Researcher: The target is phosphinothricin acetyltransferase from Paenibacillus: MAVQPVDQLVTRLSIMNDAQYLIEIDHLVWNDNNTPCVLKYGSRQQYLQDHPPGTQLVAMLGETICGYVGFQYPTYVPTNQHVYDIHIAIHPNYQGKGVGRKLIESMGDFARSQQIRKLTLRVLSTNKEAFQFYNKLGFVENGRLPEEFYINGQYVDDILMTYWL

The starting binder is a nanobody: QVQLVESGGGLVQAGGSLRLSCTASGYSISGFNMAWYRQAPGKERELVAAISGTGYTDYADSVKGRFTISRDNTKNTVSLQMDSLKPEDTAVYYCNARGRIYPGGGTENFWGQGTQVTVSS

Computed backbone of the complex, before any changes:
Amino acid sequence: MAVQPVDQLVTRLSIMNDAQYLIEIDHLVWNDNNTPCVLKYGSRQQYLQDHPPGTQLVAMLGETICGYVGFQYPTYVPTNQHVYDIHIAIHPNYQGKGVGRKLIESMGDFARSQQIRKLTLRVLSTNKEAFQFYNKLGFVENGRLPEEFYINGQYVDDILMTYWL
Amino acid sequence: QVQLVESGGGLVQAGGSLRLSCTASGYSISGFNMAWYRQAPGKERELVAAISGTGYTDYADSVKGRFTISRDNTKNTVSLQMDSLKPEDTAVYYCNARGRIYPGGGTENFWGQGTQVTVSS
Repeated sequence: MAVQPVDQLVTRLSIMNDAQYLIEIDHLVWNDNNTPCVLKYGSRQQYLQDHPPGTQLVAMLGETICGYVGFQYPTYVPTNQHVYDIHIAIHPNYQGKGVGRKLIESMGDFARSQQIRKLTLRVLSTNKEAFQFYNKLGFVENGRLPEEFYINGQYVDDILMTYWL
Repeated sequence: QVQLVESGGGLVQAGGSLRLSCTASGYSISGFNMAWYRQAPGKERELVAAISGTGYTDYADSVKGRFTISRDNTKNTVSLQMDSLKPEDTAVYYCNARGRIYPGGGTENFWGQGTQVTVSS
């Protein structure tokens, strides 16, 4: 039985030289169905301004970046620094292969090392596959902002999900 | 709202050192992802050194081993120690704080006015 690709994945914090590959993933992954705001990055410096080194965990298969989980505090007030707000993107060629589960597991380990108590994320109501994915991993819906966004002629809910560490 | 003020720039001979400082006012930089950028005439502003809210650091290849970024949350400052300076390091240096981001884009960035560093032969 061949070793599954997820068994060979290594995760690490992002570095400046990841930028061009992370731009490719972002341009392939984010769209009007899964985010309220899609940017097309024109340079690695523009990307690094939004995504400086150390703000993402990247999944590596050999030298190839397969996906990432970005993390940040929900706000920058001191009383909120026990929570990470996260988002995940997986290169289409590596979707459905356990990369997402590996990234969430690594995010949990890193977050615990930083004294984080919970992970939160937002999922658009139009992104039913992501909702099911997070639900299977143990995230639970703990809030919903009805009709929070207007995208492509329809109102879209913003679903809040939580995973306790 | 956040105001960032750089200091410590100036003229220095090649091989010399400078220490840049960035002081924030308006609110605490604790937890912010901080960085130093530079821009030489006719060039794109480029990331030089970054220090995350968790203390993780990374550097552009052109400055690794010569520059050191650090932060002092109690003084609300970020510093860039620049050693073994080269004429190619001549630029305006900018302090940056990165706030919240949405997936796929959309972010809050705060910038200082910049401080000139000139490295002579």

Where does it sit?

Modeller: All structures and binding outcomes here are computed predictions, with no assay behind them. Residues are numbered sequentially along each chain, without an antibody scheme. CDR2 lies against target L13 to M16, P53 and G54, while the framework meets the helix bearing target Q45 and Q49. CDR1 reaches target Y76 and Q81, and CDR3 contacts a surface including target D50, Q72 and D85.

Researcher: What does G99A/N109R do in CDR3?

Modeller: It ranks better and becomes the parent sequence. A99 rests against target Y76, which glycine only grazes. R109 keeps the asparagine's packing on target Q49, adds a hydrogen bond to it, and forms a salt bridge with target D50. Either gain could outweigh the few contacts lost elsewhere.

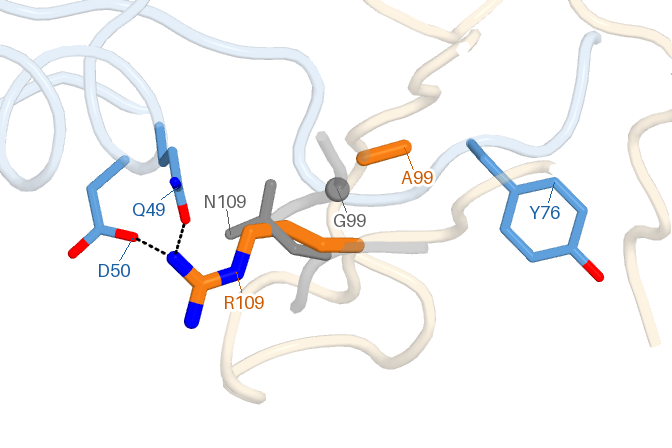
N109R and G99A near target Q49, D50 and Y76, with old side chains gray, new ones orange and target residues blue. Throughout, dashed lines are the polar contacts of just the one model drawn; the text follows the consensus of the predictions, so the two can differ.

Researcher: And D58T/R109D, in CDR2 and CDR3?

Modeller: This is predicted to weaken binding greatly, and no reliable pose emerges. In the parent sequence, D58 lies against target I15, M16 and P53 and hydrogen bonds to the M16 backbone. Threonine may not reproduce that bond, and D109 would put a negative charge beside target D50.

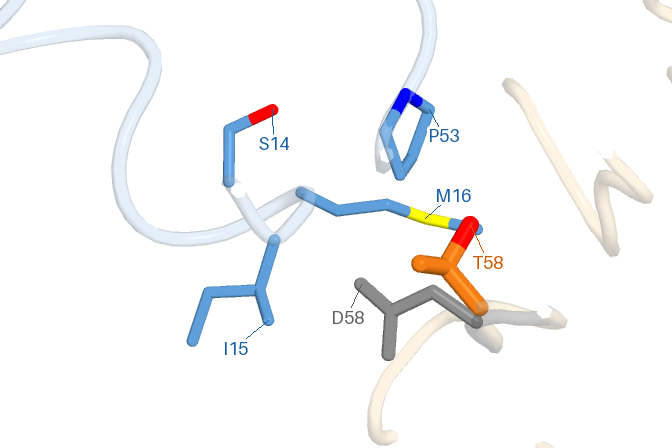
D58T, laid onto the earlier pose, beside target I15, M16 and P53.

Researcher: What about D58S with G104K in CDR3?

Modeller: That ranks far worse, with the binder's placement uncertain. Serine may be too short to replace the aspartate's backbone bond. G104 has no lasting target contact, though lysine could still alter the loop.

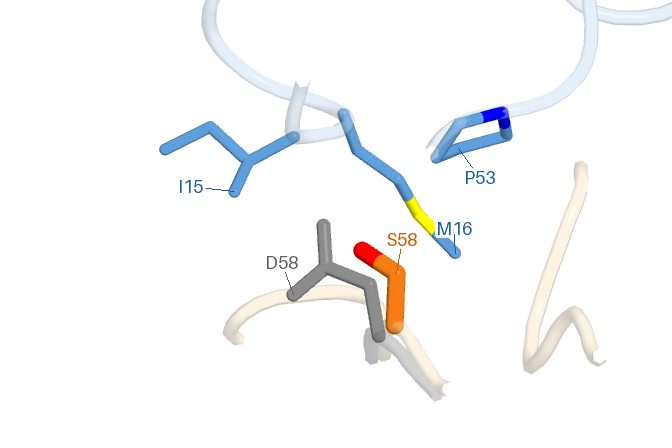
D58S beside target I15, M16 and P53.

Researcher: How does D58L/R109L fare?

Modeller: It is computed to be highly unfavorable and gives no dependable pose. Leucine side chains can pack, but cannot supply the hydrogen bonds to target M16 and Q49 or the salt bridge to target D50.

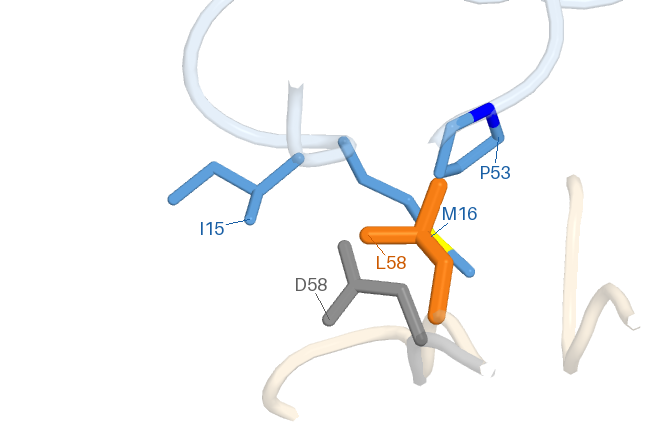
D58L, laid onto the earlier pose, beside target I15, M16 and P53.

Researcher: What happens with R100Y/P103A in CDR3?

Modeller: The variant ranks much worse. R100 packs against target Q72 and P74, pairs backbone to backbone with target Y76, and forms a salt bridge with target D85. Tyrosine keeps only the Q72 contact, and A103 loses the proline's contact with target T75. The loop seems less well seated.

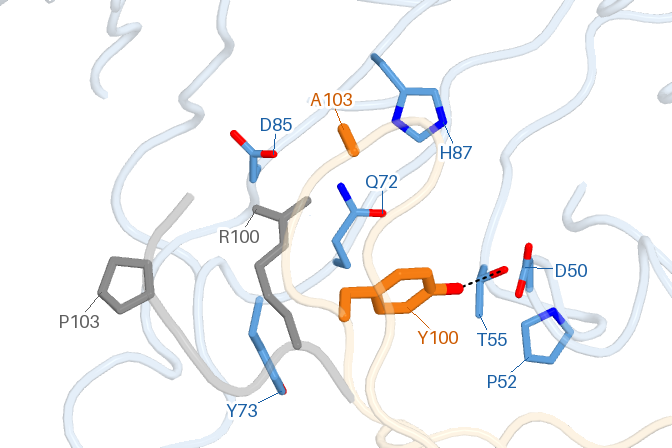
R100Y and P103A, with target Q72, Y73 and D85 among the residues drawn.

Researcher: And F32W/S52K, in CDR1 and CDR2?

Modeller: Predicted binding is far weaker, without a trustworthy pose. F32 normally leans on target Y76, and S52 just brushes target P53 and G54. Both replacements are larger, so crowding is plausible.

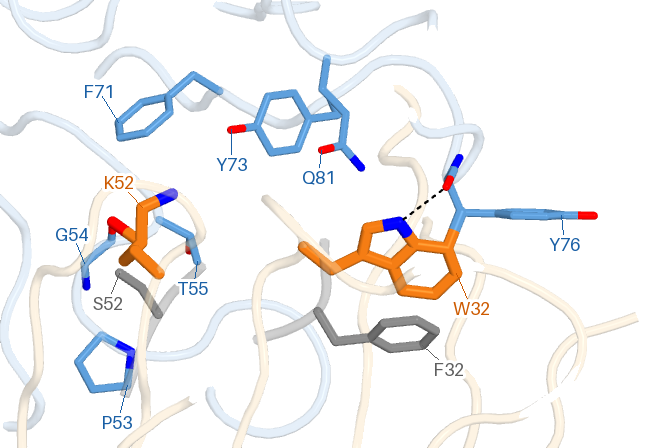
S52K and F32W, with target P53, G54 and Y76 among the residues drawn.

Researcher: How about F32Y/S52N at the same positions?

Modeller: This also ranks far worse. Y32 still meets target Y76, and N52 gains a hydrogen bond to the target G54 backbone. Binder R100 loses its packing on target P74, but the contacts hardly explain so large a drop.

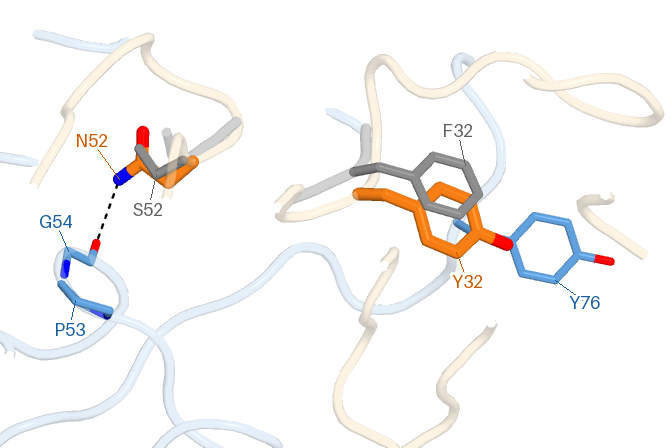
S52N and F32Y near target P53, G54 and Y76.

Researcher: What does G31V/Y56D do in those two loops?

Modeller: It is computed to be very unfavorable, leaving the pose unresolved. The Y56 ring covers target L13, P53 and G54, a largely nonpolar patch that probably suits a small, charged aspartate poorly. Valine also adds bulk where G31 skims target Y73 and Q81.

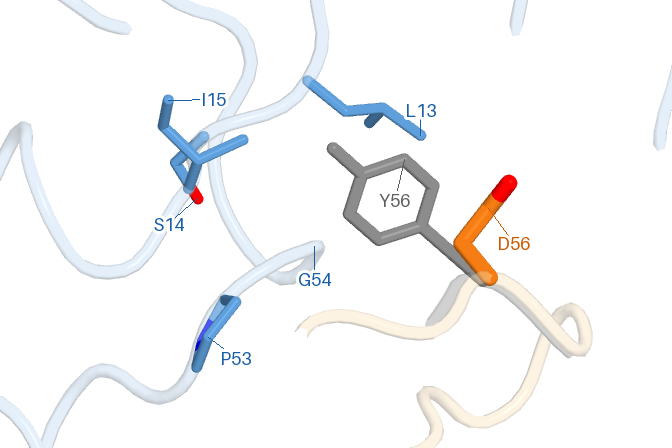
Y56D beside target L13, P53 and G54.

Researcher: And D58T with E108L in CDR3?

Modeller: It ranks far worse, again with no reliable pose. E108 has no stable target contact, so suspicion falls on losing D58, although that mutation is not isolated.

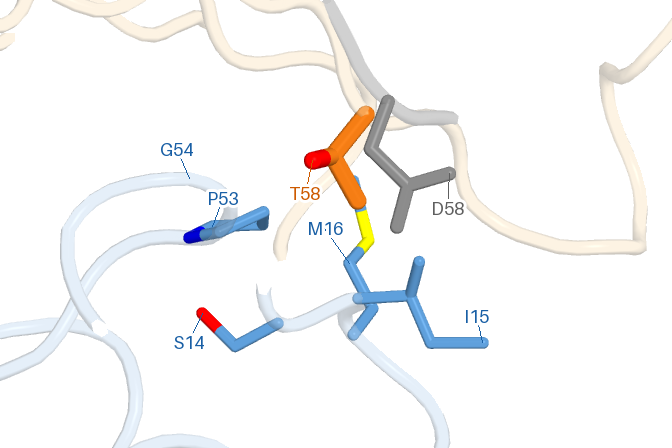
D58T, laid onto the earlier pose, near target S14, I15, M16 and P53.

Researcher: What about S30E/N33M in CDR1?

Modeller: The pair is predicted to weaken binding sharply, and no convincing complex forms. S30 only grazes target Q81, and N33 target P52 and T55. Longer side chains may not fit, but such light contacts leave the cause unclear.

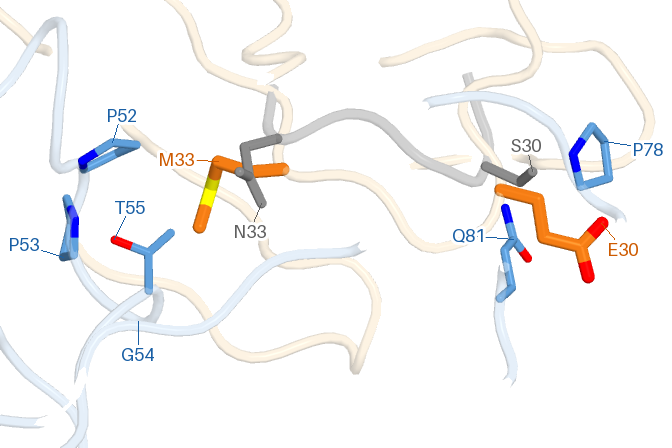
N33M and S30E near target P52, T55 and Q81.

Researcher: How does Y27W/R100N, in CDR1 and CDR3, compare?

Modeller: It ranks about the same, so the parent sequence stays. W27 lies on target Y76 as the tyrosine does. N100 gives up the salt bridge to target D85, but bonds to the target Y73 backbone and, unlike Y100, keeps the backbone pairing with target Y76. That pairing may matter more than the charge.

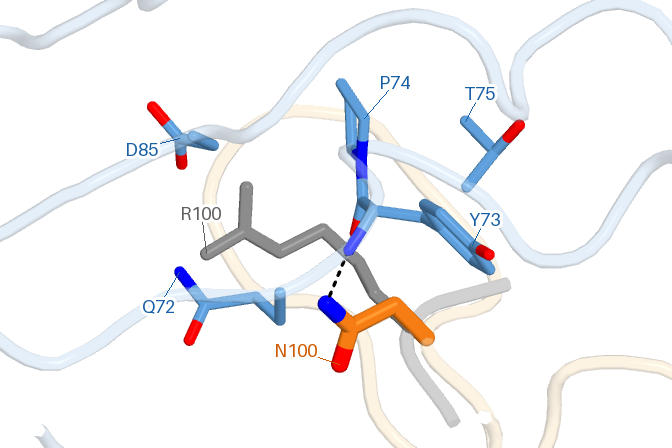
R100N near target Q72, Y73, P74 and D85.

Researcher: And Y56F/R109H, in CDR2 and CDR3?

Modeller: This is predicted to strengthen binding, and both mutations enter the parent sequence. F56 loses the hydroxyl's bond to the target S14 backbone but adds target I15 to its packing on L13, P53 and G54. H109 drops the salt bridge to target D50, yet stays against target Q49 and bonds to its backbone. Better nonpolar coverage may contribute, though the two effects cannot be separated.

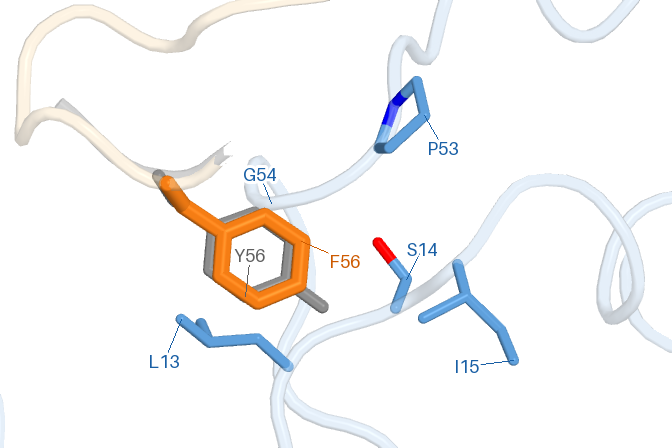
Y56F beside target L13, S14, I15, P53 and G54.

Researcher: What about T54I in CDR2 with P103G in CDR3?

Modeller: The variant ranks better and takes over as the parent sequence. T54 contacts target Q114, while the larger, nonpolar isoleucine also reaches target F110. Position 103 now has no steady contact as either residue, but glycine's flexibility may help neighboring binder Y102 settle on target T75, a new contact.

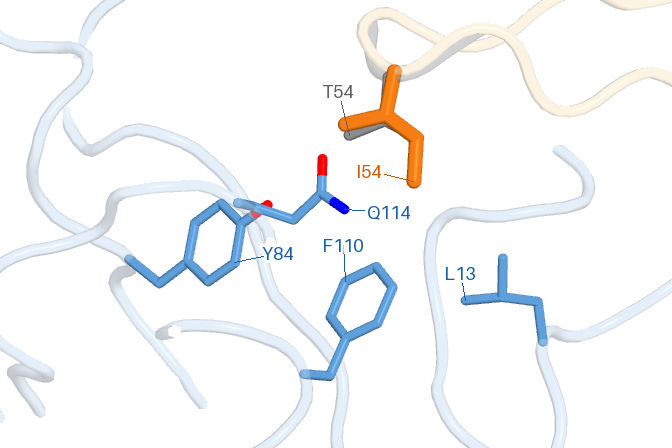
T54I near target F110 and Q114.

Researcher: And N33D/G53V, in CDR1 and CDR2?

Modeller: Predicted binding is essentially unchanged, and neither is kept. D33 stays peripheral near target P52 and T55. V53 reaches target Y73 where glycine has no steady contact, and binder S30 gains a bond to target Q81, without a net benefit.

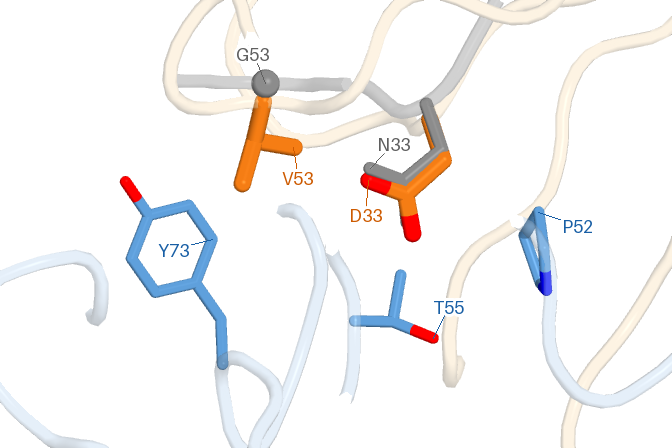
N33D and G53V near target P52, T55 and Y73.

Researcher: What does F56M/Y59F do in CDR2?

Modeller: It ranks far worse. Methionine retains target L13 and G54 but loses I15 and P53, suggesting that a flexible chain covers this patch less well than a ring. Position 59 only brushes target M16 either way.

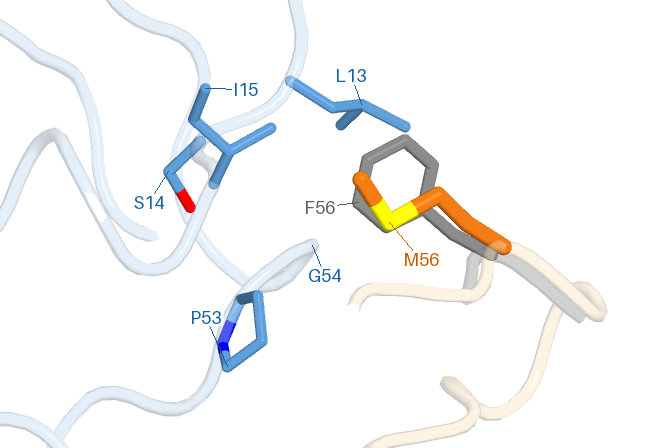
F56M beside target L13, I15, P53 and G54.

Researcher: And F32Y/F56Y?

Modeller: That is computed to be strongly unfavorable. Y56 regains the bond to target S14 but loses target I15. Y32 adds packing on target Y73 and bonds to the backbone of target T75 and Y76. Meanwhile binder R100 loses target P74 and its Y76 pairing, and binder Y102 moves from target T75 to P36, R122 and D158. Both F32Y variants cost R100 its P74 contact, so the added hydroxyl may disturb CDR3.

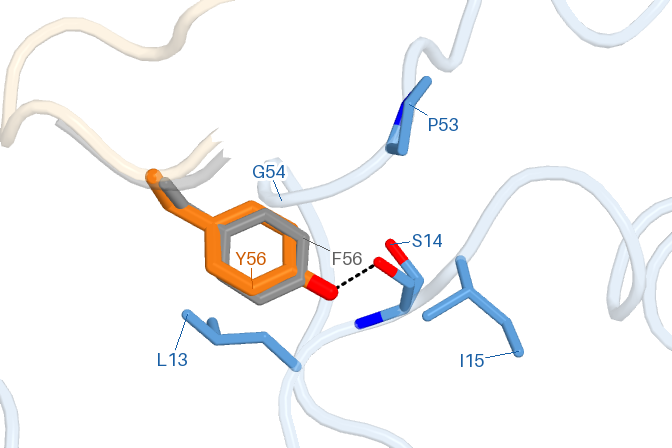
F56Y beside target L13, S14, I15, P53 and G54.

Researcher: How about S52T in CDR2 with R98K in CDR3?

Modeller: The ranking is about level, and the parent sequence stands. T52 sits more firmly on target G54 than serine does. K98 keeps the arginine's packing on target D50 and P52 and its bond to the D50 backbone, but loses the bond to target Q49. Binder Y27 gains a bond to target Y76 while F56 loses target I15, so the changes may cancel.

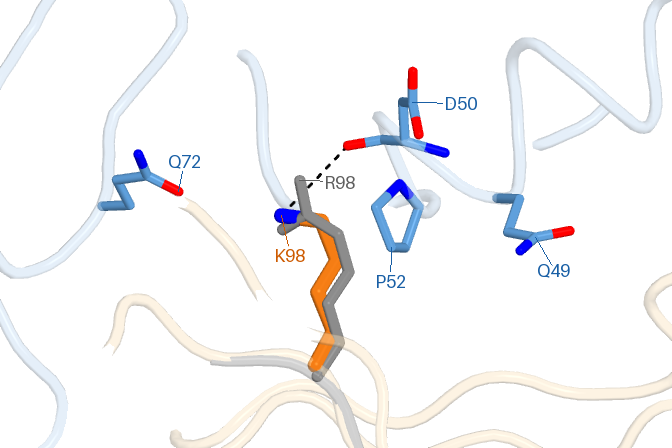
R98K near target Q49, D50 and P52.

Researcher: And F32V/D58Q?

Modeller: Binding is predicted to weaken greatly, with no credible pose. Valine removes the ring that meets target Y76, while glutamine is longer than aspartate and uncharged, so it may miss the target M16 backbone.

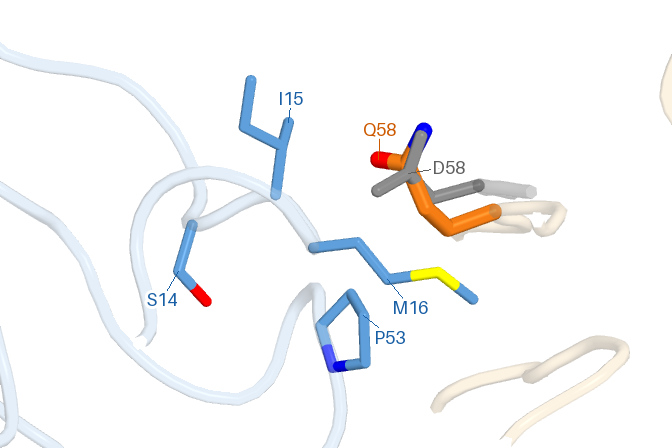
D58Q beside target S14, I15, M16 and P53.

Researcher: Which design is best overall?

Modeller: The one carrying T54I/Y56F/G99A/P103G/N109H ranks far better than the start and has a confidently predicted interface: QVQLVESGGGLVQAGGSLRLSCTASGYSISGFNMAWYRQAPGKERELVAAISGIGFTDYADSVKGRFTISRDNTKNTVSLQMDSLKPEDTAVYYCNARARIYGGGGTEHFWGQGTQVTVSS

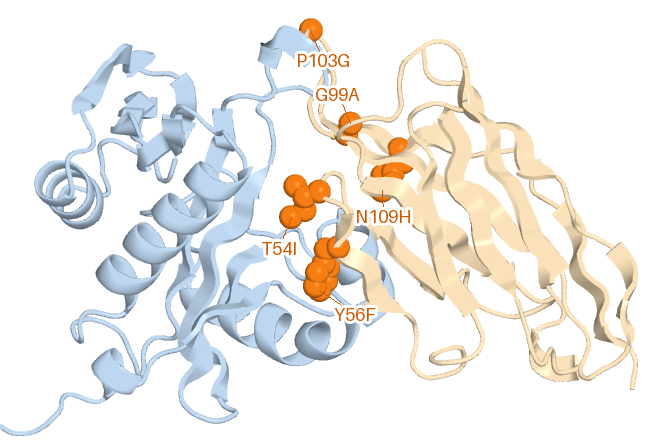
The final complex, with the target pale blue, the binder pale orange and side chains that differ from the start as orange spheres.

Researcher: What does this target want from a binder?

Modeller: The mutations all come in pairs, so individual preferences are inferences. In CDR2, the predictions favor aspartate at 58 for the target M16 backbone, phenylalanine at 56 over target L13, I15, P53 and G54, and isoleucine at 54 toward target F110. In CDR1, they favor phenylalanine at 32 and an aromatic ring at 27, both against target Y76.

In CDR3, they favor a long basic side chain at 98 beside target D50, histidine or arginine at 109 against target Q49, and a residue at 100 that preserves the backbone pairing with target Y76. Small residues at 99 and 103 accompany gains, and the framework contacts around target Q45 remain in the best design.

The predictions argue against replacing D58 or F32, putting aspartate or methionine at 56, or placing lysine or asparagine at 52. An extra hydrogen bond does not reliably help, especially when CDR3 loses contacts in exchange.